Biochemist: The target is a pyocin activator PrtN family protein from an unclassified Endozoicomonas, with this sequence: MDITFALLARYKSPFVALEEVCEDFFKVSPRKTKLLVASGEFPIPVTRTTSSQKAPYLIKVDDLAKYLDECYASSRDEWERVNRLR

The starting minibinder has 67 residues: SPFNYSPEEIERMRRELRREARVLADVNALRAARGLPPSARHGGLAVTPDAYLRLLLDFIDEAERAS

This is the structural model for those sequences.
């Protein structure tokens, strides 16, 4: 199943605001997430449309889809390791 | 609308989602048996399993309504 299509259907845009992504997918505050972005530790590329301090951080849907798939694949790999040893 | 799916395609997507939900539930059960938190809490910025499954379910529901 192609998660990129699901994200495009949800957001109706190739880009999504960082705050909205945090609300929808993470149990981490937008403030903490912005700190991770500033330190270079946020795992998804972020951008701003302008250099304004108030410009929203944006995430490209393609990059979000890749990260979500990687998180799920890690969970599935853990499941397969345990069940293979059984 | 990009949601031109047959009833057979909708049902296939629902079967795939049920399989994925069982995998995630099994992982969380195994982690609980070991005294570990759910997998979504490991690593820095982890996605919750419920959010991933909800995204896919909402997509399938929207596609079914549009078909």
């Amino acid at each position: 199943m192609d998660i990129t299509f699901a994200l495009l259907a949800r957001y109706k845009s190739p880009f999504v605001a960082l705050e909205e992504v945090c609300e929808d997918f993470f149990k981490v505050s937008p403030r903490k997430t912005k700190l991770l972005v500033a330190s270079g530790e946020f795992p998804i590329p972020v951008t701003r449309t302008t250099s304004s301090q108030k410009a929203p951080y944006l995430i490209k849907v393609d990059d979000l889809a890749k990260y979500l798939d990687e998180c799920y694949a890690s969970s599935r790999d853990e499941w397969e390791r345990v069940n293979r040893l059984r | 609308s990009p949601f031109n799916y047959s009833p057979e395609e909708i049902e296939r997507m629902r079967r795939e989602l049920r399989r994925e939900a069982r995998v995630l539930a099994d992982v969380n059960a195994l982690r609980a048996a070991r005294g570990l938190p759910p997998s979504a809490r490991h690593g820095g910025l982890a996605v919750t399993p419920d959010a991933y499954l909800r995204l896919l379910l909402d997509f399938i529901d929207e596609a079914e309504r549009a078909s």

Where does it sit?

Structural biologist: Its two helices and their connecting loop cover a largely hydrophobic site, including the target's N-terminal helix, its F25/F26 patch and its helix bearing Y67, Y72 and W79. All structures and outcomes here are predictions, with no affinity measurements behind them.

Biochemist: Each design puts substitutions into the binder, working from the best design so far. What does F3I/F59I do?

Structural biologist: It is predicted to be damaging. Originally, binder loop residue F3 touches target A9, while F59 in helix 2 covers target F5, A6 and A9. The variant has no reliable placement, so its contacts are unknown, but isoleucine may cover this surface less well than a ring.

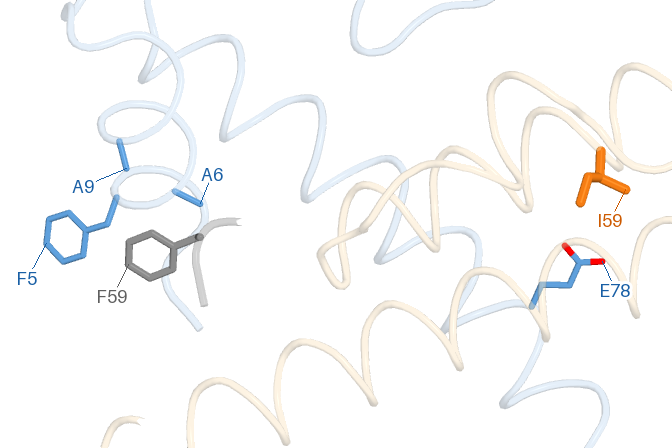
F59I is overlaid on the earlier pose, with the old side chain gray, the new one orange and target residues, including F5, A6 and A9, blue. In every panel, a dashed line is a polar contact in that particular model; the discussion ignores those that don't recur across predictions.

Biochemist: And E16Q/F59L/E62D?

Structural biologist: This too is predicted to be damaging, with no dependable pose. Binder E16 only grazes target M1 beforehand, whereas E62 forms a salt bridge with target K12. Shortening that acid or losing the F59 ring could matter, but their effects cannot be separated.

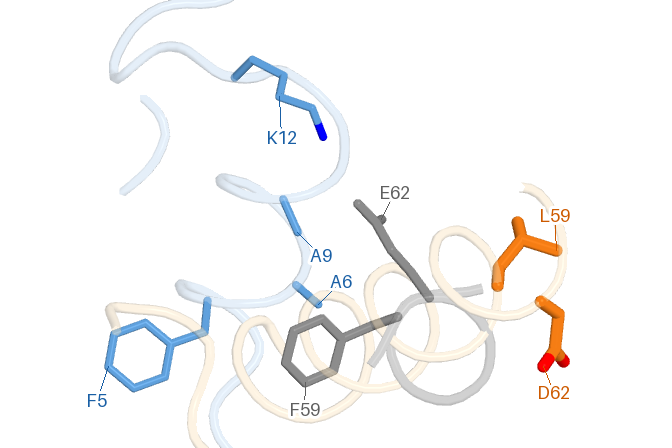
F59L and E62D are overlaid on the earlier pose near target F5, A6, A9 and K12.

Biochemist: What about V47L/L55Q/E62I?

Structural biologist: The set is predicted to be damaging. Binder loop residue V47 normally nestles against target F26, Y67, L68 and C71, and L55 in helix 2 against target I3, A6, L7, R10 and F25. Polar glutamine plausibly suits that greasy pocket poorly, although the new geometry is uncertain and the acid at 62 also disappears.

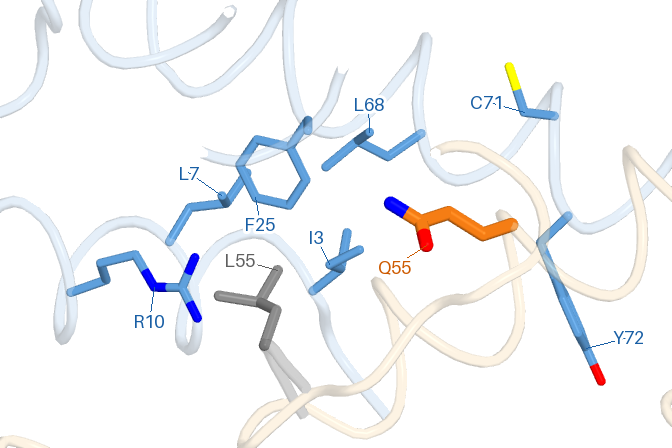
L55Q is overlaid on the earlier pose among target I3, L7, R10 and F25.

Biochemist: How does M13H/E62Q fare?

Structural biologist: It is predicted to be damaging, and the binder cannot be placed with confidence. Histidine replaces a flexible, nonpolar helix 1 side chain lying against target M1, and glutamine removes the charge facing target K12. Either might contribute.

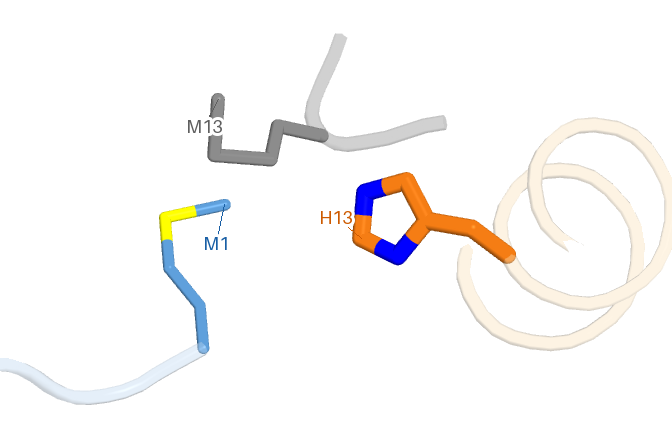
M13H is overlaid on the earlier pose beside target M1.

Biochemist: What happens with E16W/A51Y?

Structural biologist: The pair is predicted to be damaging. Binder A51, in helix 2, lies against target F25, where tyrosine may not fit. Tryptophan also adds bulk near target M1. Without a trustworthy pose, crowding is only an inference.

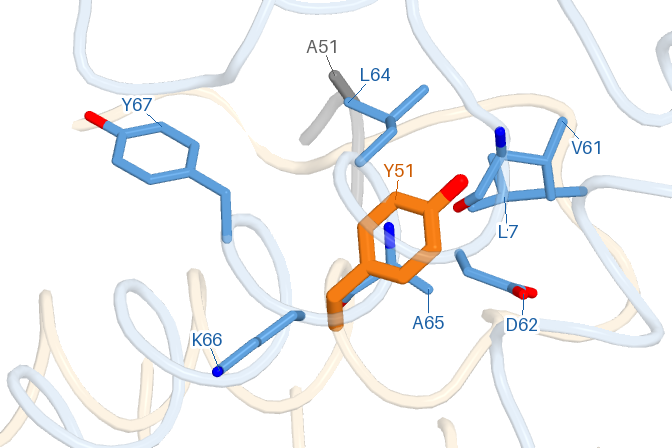
A51Y is overlaid on the earlier pose with target L7, L64 and Y67.

Biochemist: And A46K/A51W/E62Q?

Structural biologist: That is also predicted to be damaging, leaving the pose unresolved. Another large ring at binder position 51 fits the crowding idea. However, lysine replaces a loop alanine that brushes target F25 and F26, and position 62 again loses its charge.

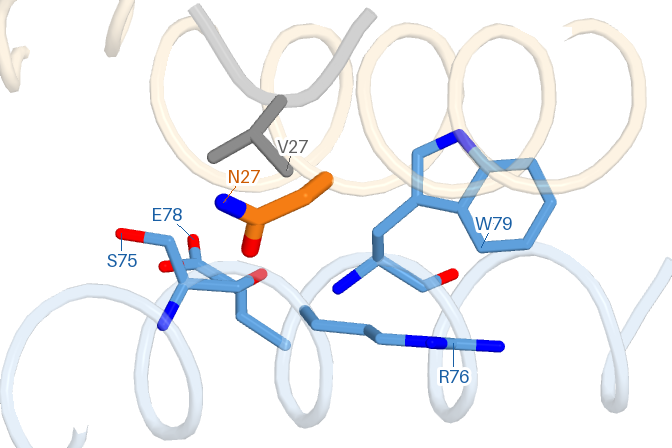
V27N is overlaid on the earlier pose near target S75, R76, E78 and W79.

Biochemist: What of the V27N design, M13T/V27N/A46T, which falls between those two in the series?

Structural biologist: It is predicted to be damaging, with no clear placement. Binder V27 in helix 1 originally rests against target E78 and W79. All three substitutions add polarity at nonpolar positions, which may weaken packing.

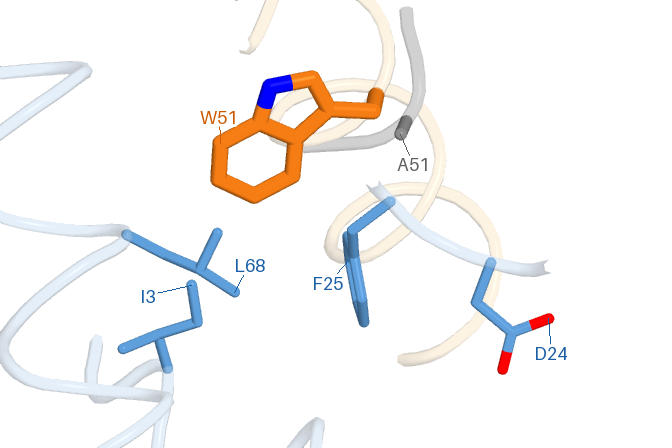
A51W, from A46K/A51W/E62Q, is shown with target I3, D24, F25 and L68.

Biochemist: What does R31E/D58N do?

Structural biologist: It is predicted to be tolerated, with essentially no change, so the start remains the best design so far. Binder R31 loses its salt bridge to target E78, and N58 only skims target R10, formerly a salt-bridge partner. Binder S39 also loses its hydrogen bond to target S75. Possibly in compensation, binder R34 pairs with target E78 and binder Y52 hydrogen-bonds to target D69.

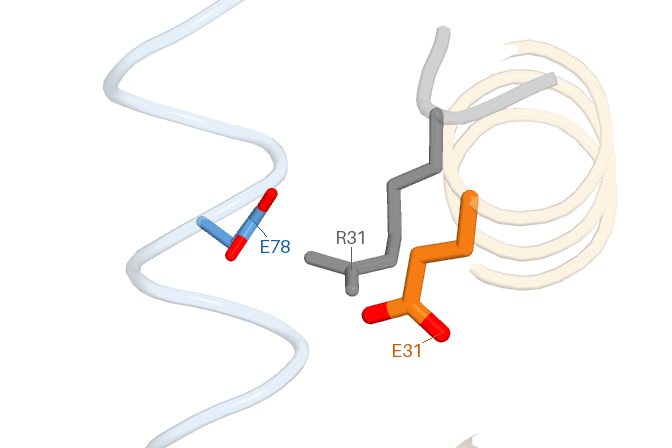
R31E is shown with target E78.

Biochemist: How about F3H/L45I/D58Q?

Structural biologist: This combination is predicted to be damaging. Binder loop residue L45 ordinarily sits among target F26, V28, F42 and P43, with a backbone hydrogen bond to target Y67. Isoleucine branches closer to the backbone and might fit differently, but the pose is unreliable and the residues facing target A9 and R10 change too.

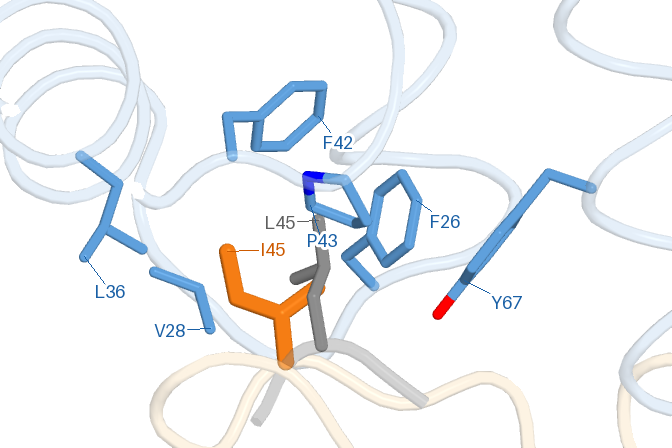
L45I is shown among target F26, V28, F42, P43 and Y67.

Biochemist: And L30V/L55M?

Structural biologist: Though chemically conservative, it is predicted to be damaging, and no convincing pose emerges. Valine shortens the helix 1 side chain that reaches target V82, while methionine replaces a branched leucine beside target L7 and F25. Shape may matter as much as hydrophobicity.

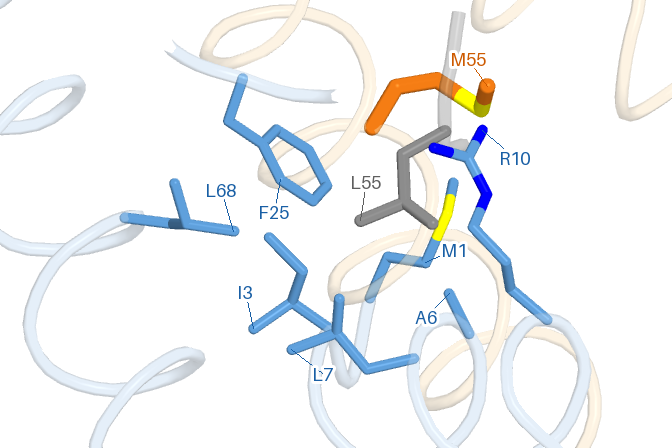
L55M is overlaid on the earlier pose among target I3, A6, L7, R10 and F25.

Biochemist: What comes of R41P/T48S?

Structural biologist: It is predicted to be strongly advantageous and becomes the best design so far. In the binder loop, R41 has no persistent partner, whereas P41 lies against target Y67, E70 and C71. S48 keeps the backbone hydrogen bond with target F25 but gives up threonine's contact with target K27. Binder V23 gains target Y72, while binder S39 and L55 lose target S75 and I3, respectively. Proline may both add packing and stiffen the loop, though neither substitution appears alone.

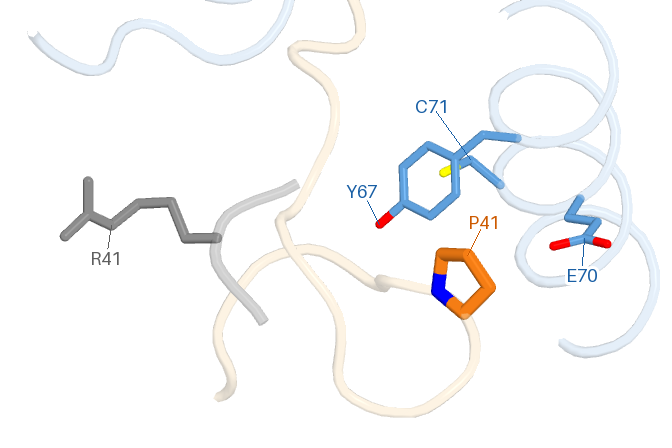
R41P is shown with target Y67, E70 and C71, the old binder overlaid on the new pose.

Biochemist: With those carried forward, what does S39L/F59V do?

Structural biologist: It is predicted to be severely damaging, with no credible placement. Binder loop residue S39 now hydrogen-bonds to target S74, which leucine's side chain cannot do. Valine also offers much less surface than phenylalanine to target F5, A6 and A9.

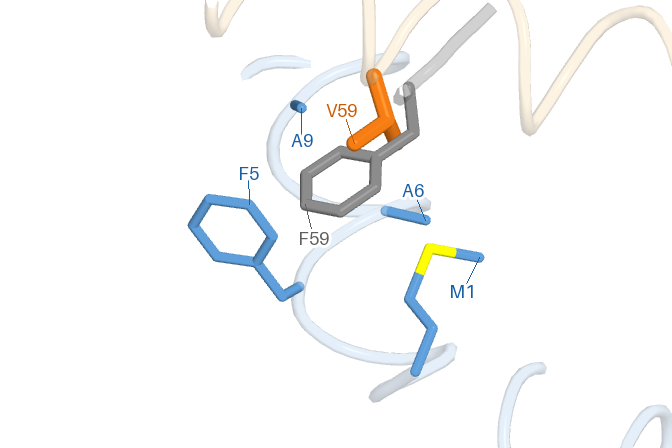
F59V is shown with target M1, F5, A6 and A9.

Biochemist: And A46K/L55Y?

Structural biologist: That pair is predicted to be highly damaging. Tyrosine may overfill the leucine's space between target A6, L7, R10 and F25, while lysine brings charge near target F25 and F26. The pose is too uncertain to distinguish these explanations.

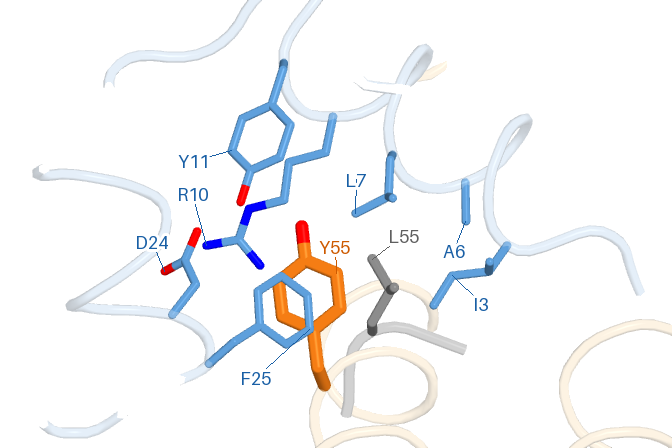
L55Y is shown among target A6, L7, R10 and F25.

Biochemist: What about L17A/E20L/A40G?

Structural biologist: It is predicted to be advantageous, and all three are carried forward. In helix 1, L20 meets target Y72 as glutamate does, but a nonpolar side chain plausibly suits the ring better. Binder A17 still grazes target M1, and loop residue G40 now brushes target Y67. Binder V23 gains target S75 and binder L55 regains target I3, while binder F3, M13 and D26 lose their packing. No single substitution can take the credit.

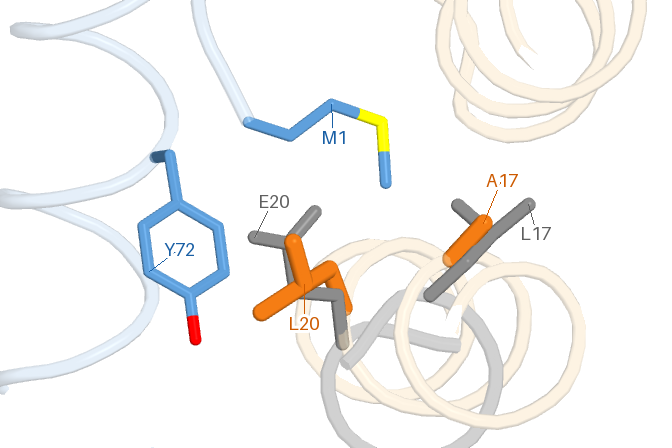
E20L and L17A are shown with target M1 and Y72.

Biochemist: How does A17P/D58E/F59P compare?

Structural biologist: It is predicted to be severely damaging. Binder E58 preserves the salt bridge to target R10, but P59 retains only target A6, losing F5 and A9, and P17 loses its light touch on target M1. Both prolines fall in helices, which they may distort because they cannot donate a backbone hydrogen bond.

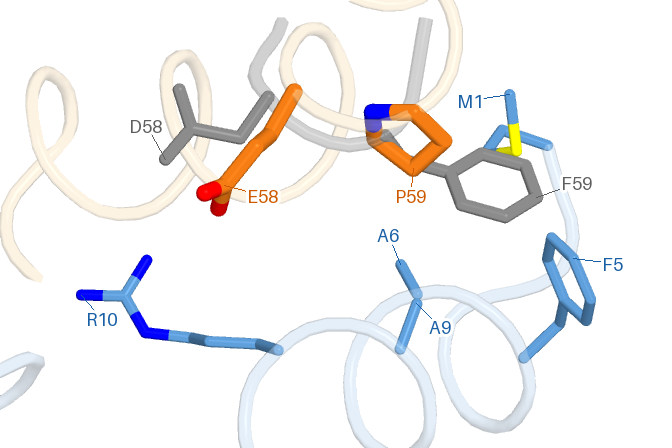
F59P and D58E are shown with target F5, A6, A9 and R10.

Biochemist: And V27I/L45I?

Structural biologist: These are predicted to be highly damaging. Binder I45 keeps the leucine's contacts and adds target V28, so its contacts do not explain the result. Binder I27 keeps target S75 and W79 but loses E78, and binder V23 loses target Y72, S75 and R76. The extra bulk may displace helix 1, despite packing gains elsewhere.

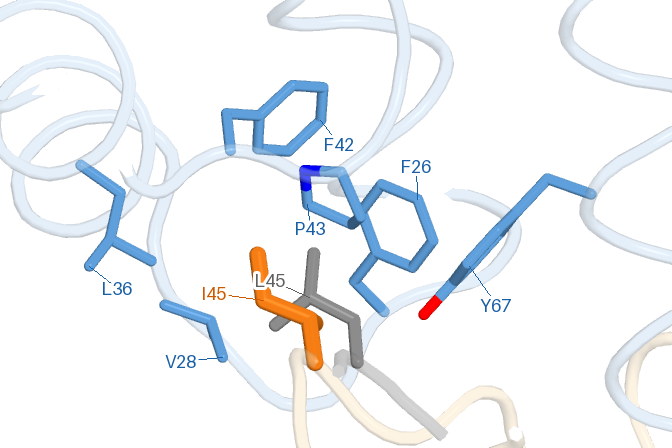
L45I is shown among target F26, V28, L36, F42, P43 and Y67.

Biochemist: What does R31M/Y52E do?

Structural biologist: It is predicted to be severely damaging, without a dependable pose. Methionine cannot form the salt bridge to target E78, and glutamate replaces a helix 2 ring resting on target I3. Since an earlier design tolerates losing binder R31, suspicion falls on Y52E, though it is not isolated.

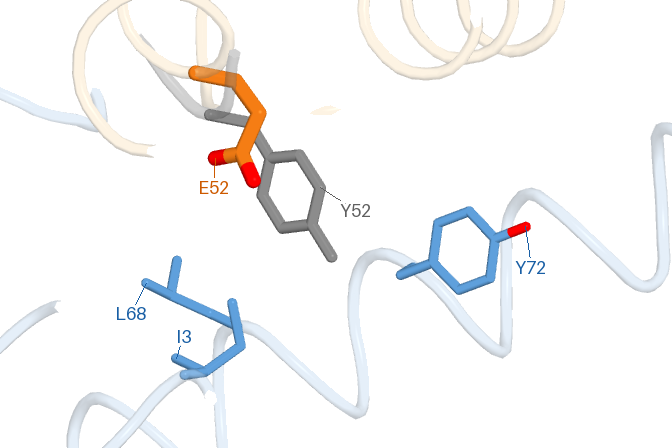
Y52E is overlaid on the earlier pose near target I3, L68 and Y72.

Biochemist: Which design is best overall?

Structural biologist: The one carrying L17A/E20L/A40G/R41P/T48S, which is predicted to be strongly advantageous over the start and has a confidently modelled interface: SPFNYSPEEIERMRREARRLARVLADVNALRAARGLPPSGPHGGLAVSPDAYLRLLLDFIDEAERAS

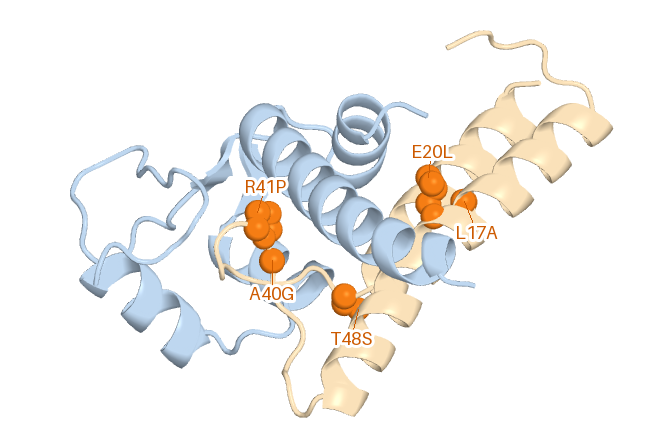
The whole final complex shows the target pale blue and the binder pale orange, with side chains that differ from the start as orange spheres.

Biochemist: So what does this target want from a binder?

Structural biologist: The predictions favor closely fitted nonpolar side chains. In binder helix 1, L20, V23, L24, V27 and L30 follow the target helix from Y72 to V82. In the loop, P41, L45 and V47 cover the region around target F25, F26, Y67 and C71, with backbone hydrogen bonds from binder positions 45 and 48. In helix 2, they favor a small A51, leucine at 55 and aromatic rings at 52 and 59, with L56 and I60 against target M1. The salt bridges from binder R31 and D58 appear more negotiable.

Because the substitutions come in groups, the cautions are inferences: avoid bulk at 51, polar or reshaped replacements at 27 and 55, isoleucine at 45, charge at 52, smaller residues at 59 and prolines within the helices. Every design replacing binder E62 also fares worse, so the predictions favor leaving it alone.